Designing a minibinder against the ribonuclease P protein

The target is the ribonuclease P protein component from Bacillales.

Target sequence: MKKAYRIKKDREFQYVFKQGSSFANRQLVLYYIKKNDQKHFRVGLSVSKKIGNAVMRNQIKRYLRQAFHELDNEMHQEYDLIIIARQPTKDMDFHQIKKSLKHLLYKTGLLL

Starting minibinder sequence: LVEKLLSMSFEQVLNYREELGDNSPPMRKFHRLAFLIHVIQDELDQGEVDDPAGTKAAIKQAKKMLKQAAKDLAAYLKSQ

Here is the predicted structure of the unmutated complex.
Amino acid sequence: MKKAYRIKKDREFQYVFKQGSSFANRQLVLYYIKKNDQKHFRVGLSVSKKIGNAVMRNQIKRYLRQAFHELDNEMHQEYDLIIIARQPTKDMDFHQIKKSLKHLLYKTGLLL
Amino acid sequence: LVEKLLSMSFEQVLNYREELGDNSPPMRKFHRLAFLIHVIQDELDQGEVDDPAGTKAAIKQAKKMLKQAAKDLAAYLKSQ
Repeated sequence: MKKAYRIKKDREFQYVFKQGSSFANRQLVLYYIKKNDQKHFRVGLSVSKKIGNAVMRNQIKRYLRQAFHELDNEMHQEYDLIIIARQPTKDMDFHQIKKSLKHLLYKTGLLL
Repeated sequence: LVEKLLSMSFEQVLNYREELGDNSPPMRKFHRLAFLIHVIQDELDQGEVDDPAGTKAAIKQAKKMLKQAAKDLAAYLKSQ
């Protein structure tokens, strides 16, 4: 996932949380908002320190970034998304994380 | 109640809303502020923000707003 596709400004995070919609499954929490005229979706990722050490948290983020990369052509592009990883993600492999992410995207209408 | 709400981790906040089955405006505001602080603190800690000083200031302001949101939620829950 390209760095240009990452949410980096605090006011952009604030906008998604204040004005956006939310959905959660057992593994992930999703906040999202439509951004008209945006050419590509953007993502913010968060993994709680309670889930594990920095190595484990970075692994979960790498899995999520790779999952977004693989789903890119299957997603609506005019959105900012924030994904918050819950405790079960510490015990999940890449395929389980991708399946959980795809479930969120399906349930919220973000899949094409 | 206010002190309990303010001491909760983001996981405890998530579980608390689910346990109560409450989706009232005070609960939603408290929940969203807790999650906002959690996310931007995590981005700051990882050095992934464009403006670290600005982000620190935003966290401070959001924590002030969270304190008021916790008071409002506690008052709402007592009225139930």

All structures and binding effects described here are computed predictions rather than laboratory measurements.

The first variant makes the substitution D42->L in the binder's third helix. The aspartate hydrogen bonds to the target's S46 and V47 backbone and forms a salt bridge with its K61. By the model, this variant is far less likely to bind than the start. No reliable complex emerges, perhaps because leucine is too bulky and greasy for this polar spot.

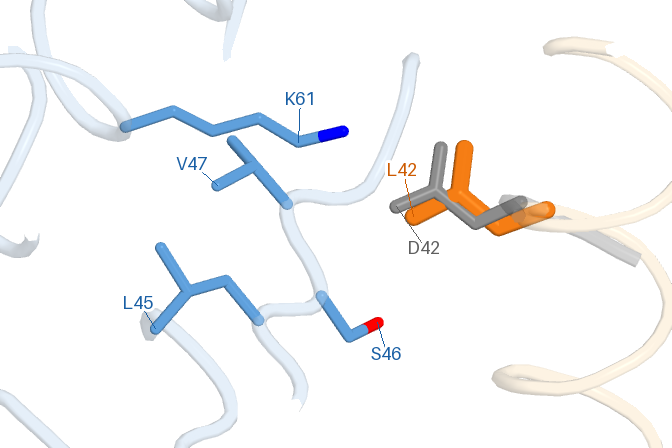
D42->L beside target S46, V47 and K61, with the old side chain gray, the new one orange and target residues blue. The close-ups each come from a single predicted structure, whose polar contacts are dashed; the discussion ignores those that don't recur across predictions.

D42->P replaces the same aspartate, with the same polar partners. The modelled interaction gets much weaker, and the binder has no dependable placement. Proline lacks a backbone amide hydrogen and probably disrupts the helix.

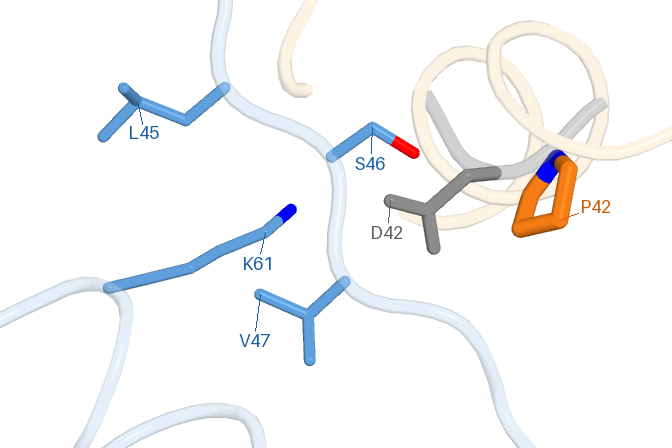
D42->P laid onto the starting design's pose, near target S46, V47 and K61.

In the second helix, L14->Q changes a leucine that rests against target R86. This is predicted to diminish binding sharply, and the start remains the running best. The model cannot place the binder with confidence, so no new contacts are available to explain why.

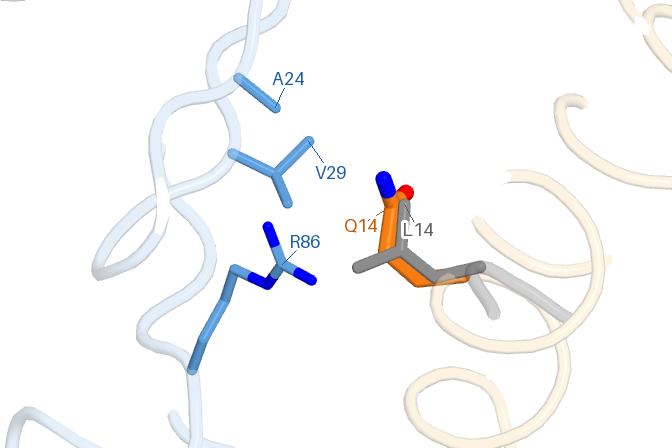
L14->Q with target A24, V29 and R86.

F35->A trims a third-helix phenylalanine lying against the target's F17, Y31 and I84. The modelled interaction gets much stronger, making this the running best. Alanine still touches F17 and Y31, while binder H31 now meets and hydrogen bonds to target Y31, and binder H38 reaches target I84. The large ring may have kept its neighbors from settling onto this surface.

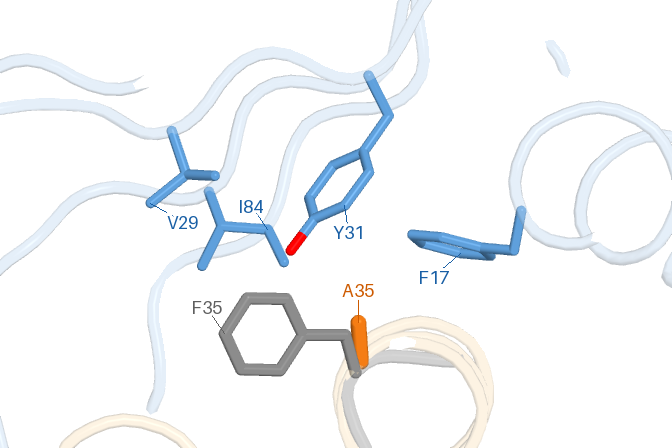
F35->A among target F17, V29, Y31 and I84.

R32->G removes a third-helix arginine that leans on target F17 and hydrogen bonds to the target backbone at F17 and G20. The variant is less likely to bind, by the model. Glycine only grazes F17. New polar contacts form elsewhere, but binder H38 and D42 lose their bonds to target S46, and D42 also parts from target K61. The losses apparently outweigh the gains in this setting.

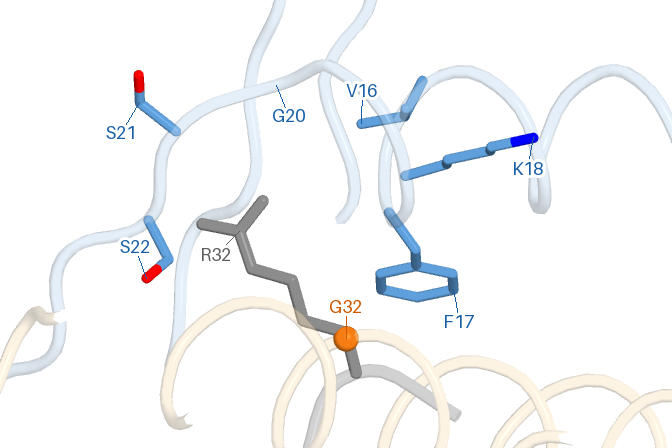
R32->G near target F17, G20 and S22.

D42->T changes the aspartate that, in the running best, bonds to target S46 and pairs with target K61. The substitution is predicted to boost binding and is carried forward. Threonine sits against target S48, binder E11 pairs with target R86, and binder Q46 bonds to the target's V47 backbone, although some other polar contacts go. A compact polar side chain seems to suit this spot without needing a charge.

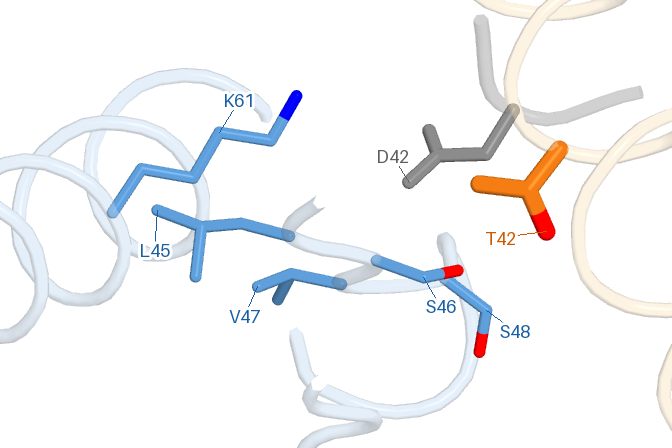
D42->T with target S46, V47, S48 and K61.

In the fourth helix, M65->E replaces a methionine that has no consistent contact with the target. The modelled interaction is essentially unchanged, so methionine stays. Glutamate forms a salt bridge with target K18, which may only just repay the cost of drawing both charges away from water.

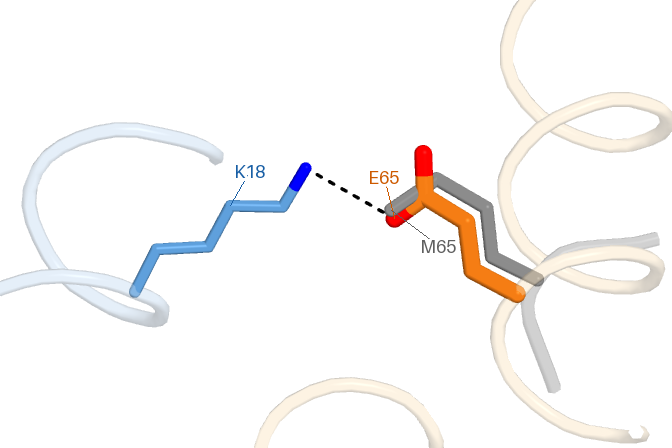
M65->E and target K18.

R28->Q alters a third-helix arginine that hydrogen bonds to the target backbone at K18 and G20. Here the modelled interaction gets weaker. Glutamine merely brushes target S22, binder R32 stops resting on target F17 and Y31, and binder H38 leaves target I84. Arginine's longer reach probably helps seat this end of the helix.

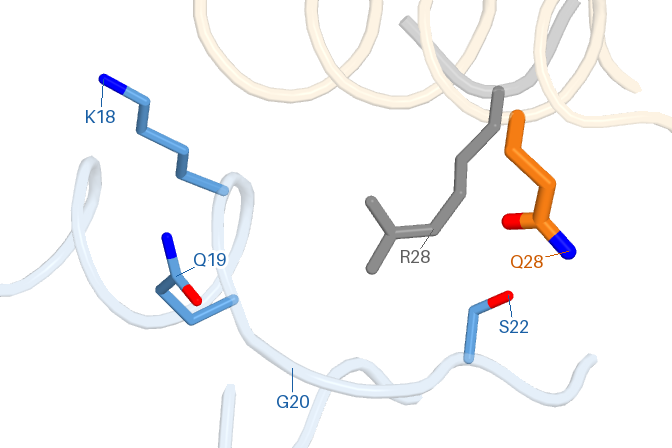
R28->Q beside target K18, G20 and S22.

The next variant combines L14->Q/R32->G/E43->R. In the running best, L14 skims target V29, Y31 and R86, while E43 skims target F13 and L45. R32 lies against target F17 and Y31 and bonds to the backbone of F17 and G20. By the model, the combination is more likely to bind, and it becomes the running best.

Binder Q14 now rests on target V29, and the backbone of binder G32 bonds to target Y31. Binder R43 lies along target F13 and bonds to the target's K8 backbone. The binder's R17 and E18 also engage target S22 and R86, respectively. The glutamine and glycine were each unfavorable alone in earlier designs, so context appears to matter, but this variant cannot assign the credit to any one substitution.

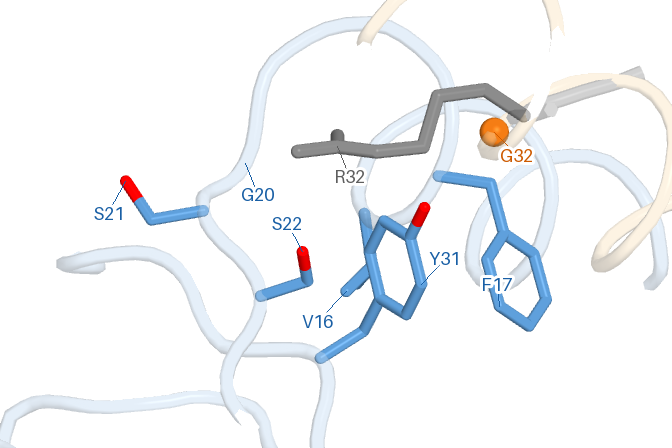
The R32->G substitution with target F17, G20, S22 and Y31.

I40->E changes a third-helix isoleucine in faint contact with target D10 and F13. Predicted binding holds about level, and the running best stands. Glutamate presses against the similarly charged D10, but binder R43 gains a salt bridge to that same residue, possibly offsetting the repulsion.

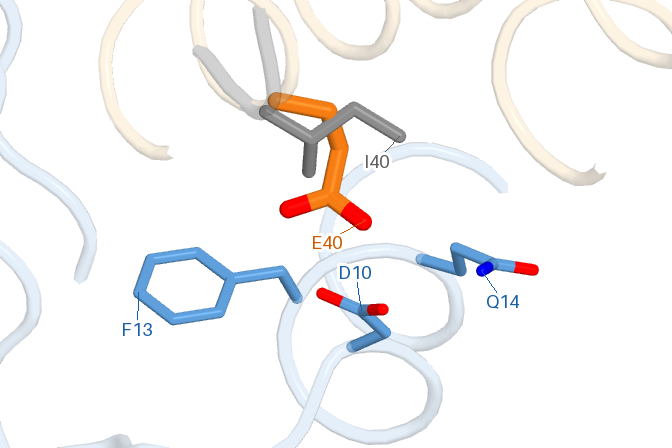
I40->E near target D10, F13 and Q14.

N15->D replaces a second-helix asparagine that hydrogen bonds to target R86. The variant is about as likely to bind, by the model, and is not kept. The hydrogen bond becomes a salt bridge, suggesting that either kind of polar partner serves here.

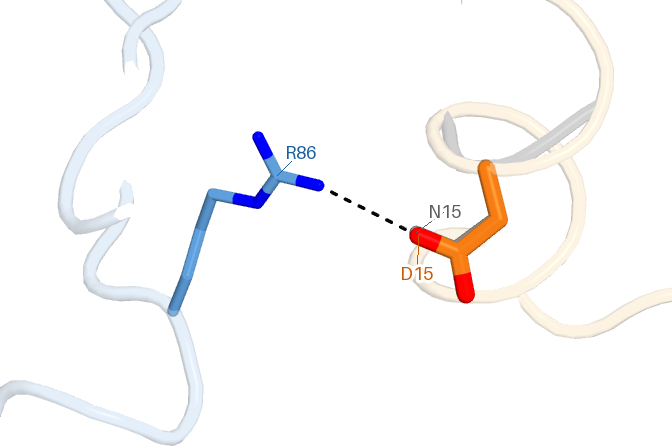
N15->D and target R86.

F10->H/R43->E/E48->A touches separate parts of the interface. Binder F10 lies against target V29 and I84, R43 contacts target K8 and F13, and E48, in a loop, pairs with target K61. Together the substitutions are predicted to diminish binding greatly. No trustworthy arrangement of the complex results. A more polar ring, a reversed charge and a missing salt bridge could each contribute.

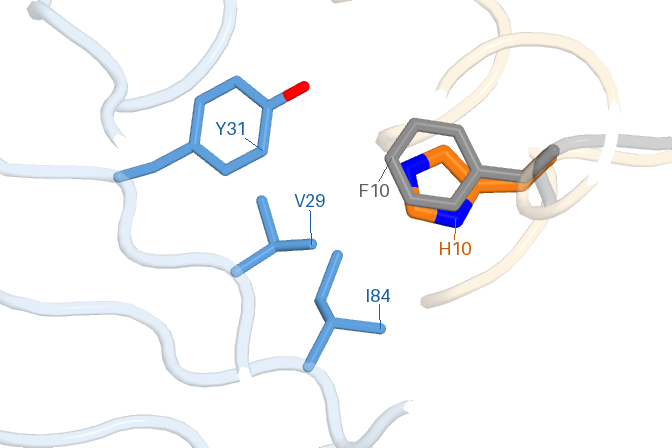
The F10->H substitution with target V29, Y31 and I84.

Q14->M/N15->F/E18->R reworks the second helix, where binder Q14 touches target V29 while N15 and E18 make polar contacts with target R86. The modelled interaction gets far weaker. Methionine reaches V29 and R86, but the phenylalanine and arginine find no lasting partners, and binder F10, R17 and G32 lose contacts too. Replacing R86's polar partners with a greasy ring and a like charge is a plausible cause, though the effects cannot be separated.

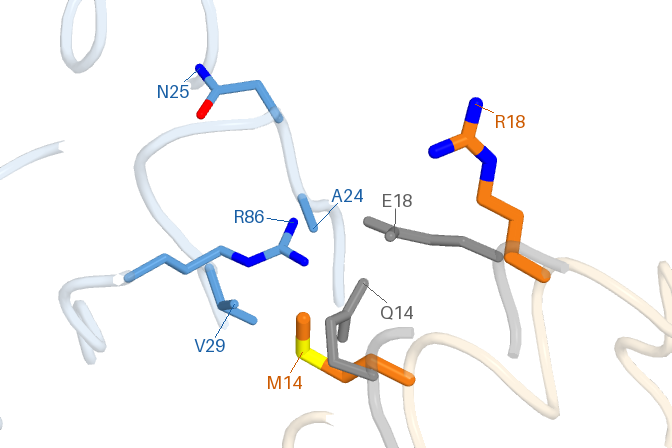
Q14->M and E18->R with target A24, N25, V29 and R86.

I40->L swaps the isoleucine at the edge of target D10 and F13 for its isomer. The model sees no real change in binding, so isoleucine remains. Leucine settles against D10, but a hydrocarbon probably gains little from an acidic neighbor.

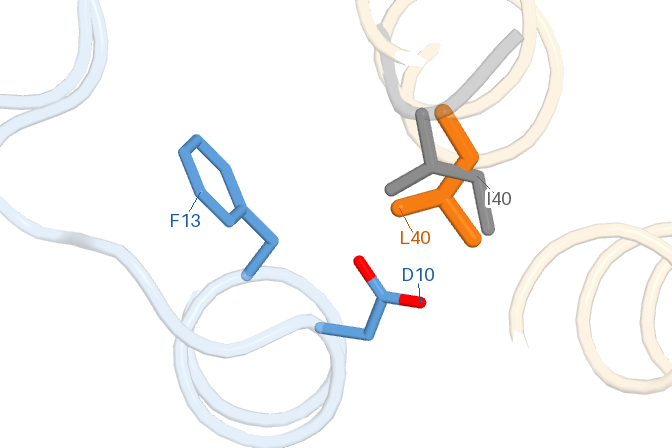
I40->L beside target D10 and F13.

Q14->L returns the binder glutamine that touches target V29 to the starting leucine. This is predicted to diminish binding. Leucine contacts target V29 and R86, but binder E18 loses its salt bridge to R86, and binder F10 and L36 slip off target V29 and F13, respectively. Glutamine may accommodate its neighbors better in this design, even though the starting design favored leucine.

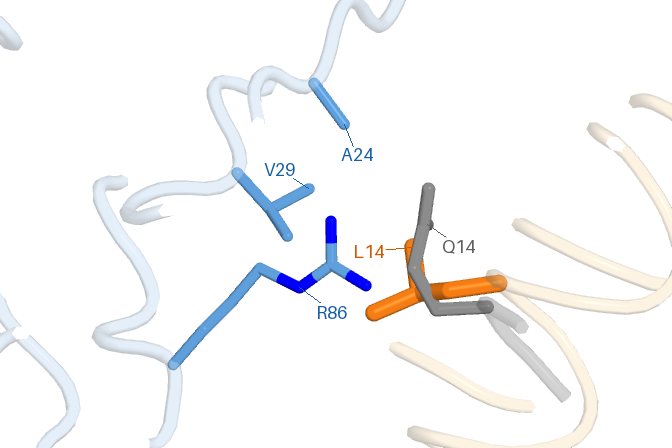
Q14->L with target A24, V29 and R86.

In R17->P/R43->S/E48->A, the outgoing R17 hydrogen bonds to target S22, R43 contacts target K8 and F13, and E48 pairs with target K61. The variant is much less likely to bind, by the model. None of the new residues keeps a hold on the target, and binder E18 and H31 lose their polar links to target R86 and Y31. The shorter side chains probably cannot reach, and proline may also distort the second helix.

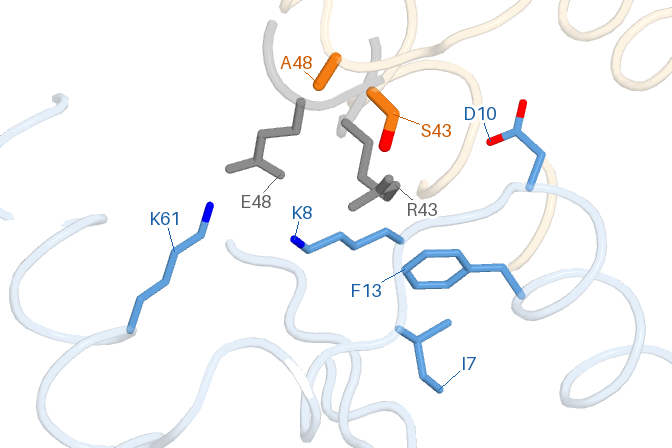
R43->S and E48->A near target K8, D10, F13 and K61.

The best design overall carries L14->Q/R32->G/F35->A/D42->T/E43->R. It has a confidently modelled interface and is predicted to be far more likely to bind than the start.

Final sequence: LVEKLLSMSFEQVQNYREELGDNSPPMRKFHGLAALIHVIQTRLDQGEVDDPAGTKAAIKQAKKMLKQAAKDLAAYLKSQ

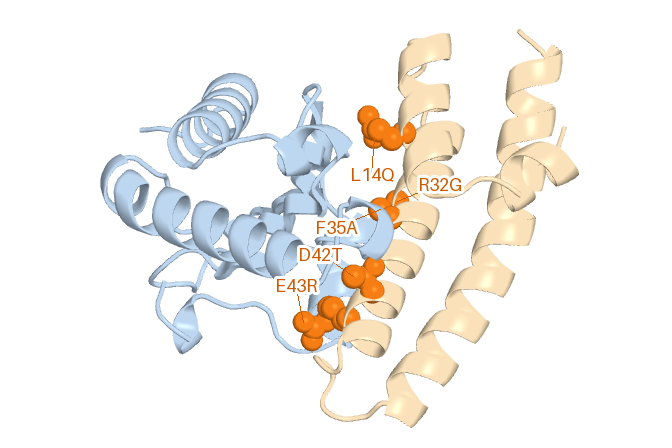
The whole final complex, with the target pale blue, the binder pale orange and side chains that differ from the start as orange spheres.

The predictions favor a binder that lays its third helix closely across the target's F13, F17, Y31 and I84. Binder L36 and V39 supply hydrophobic contact, and H31 bonds to target Y31. The clearest single gains come from a small side chain at binder position 35 and a compact polar one, threonine, at 42. From the second helix, F10 covers target V29 and I84.

Around that center, the model favors keeping arginine at binder position 28. The best design also offers E11, N15 and E18 to target R86, Q46 and E48 to target K61, R17 to target S22, and R43 to target K8 and F13, although most of these are not tested individually. Glutamine at binder position 14 and glycine at 32 depend on context and are best kept with the substitutions that accompany them.

The predictions argue against a bulky ring at binder position 35, leucine or proline at 42, and stripping away several polar partners at once. Extra salt bridges from positions 15 and 65, like the changes tried at 40, bring no predicted benefit.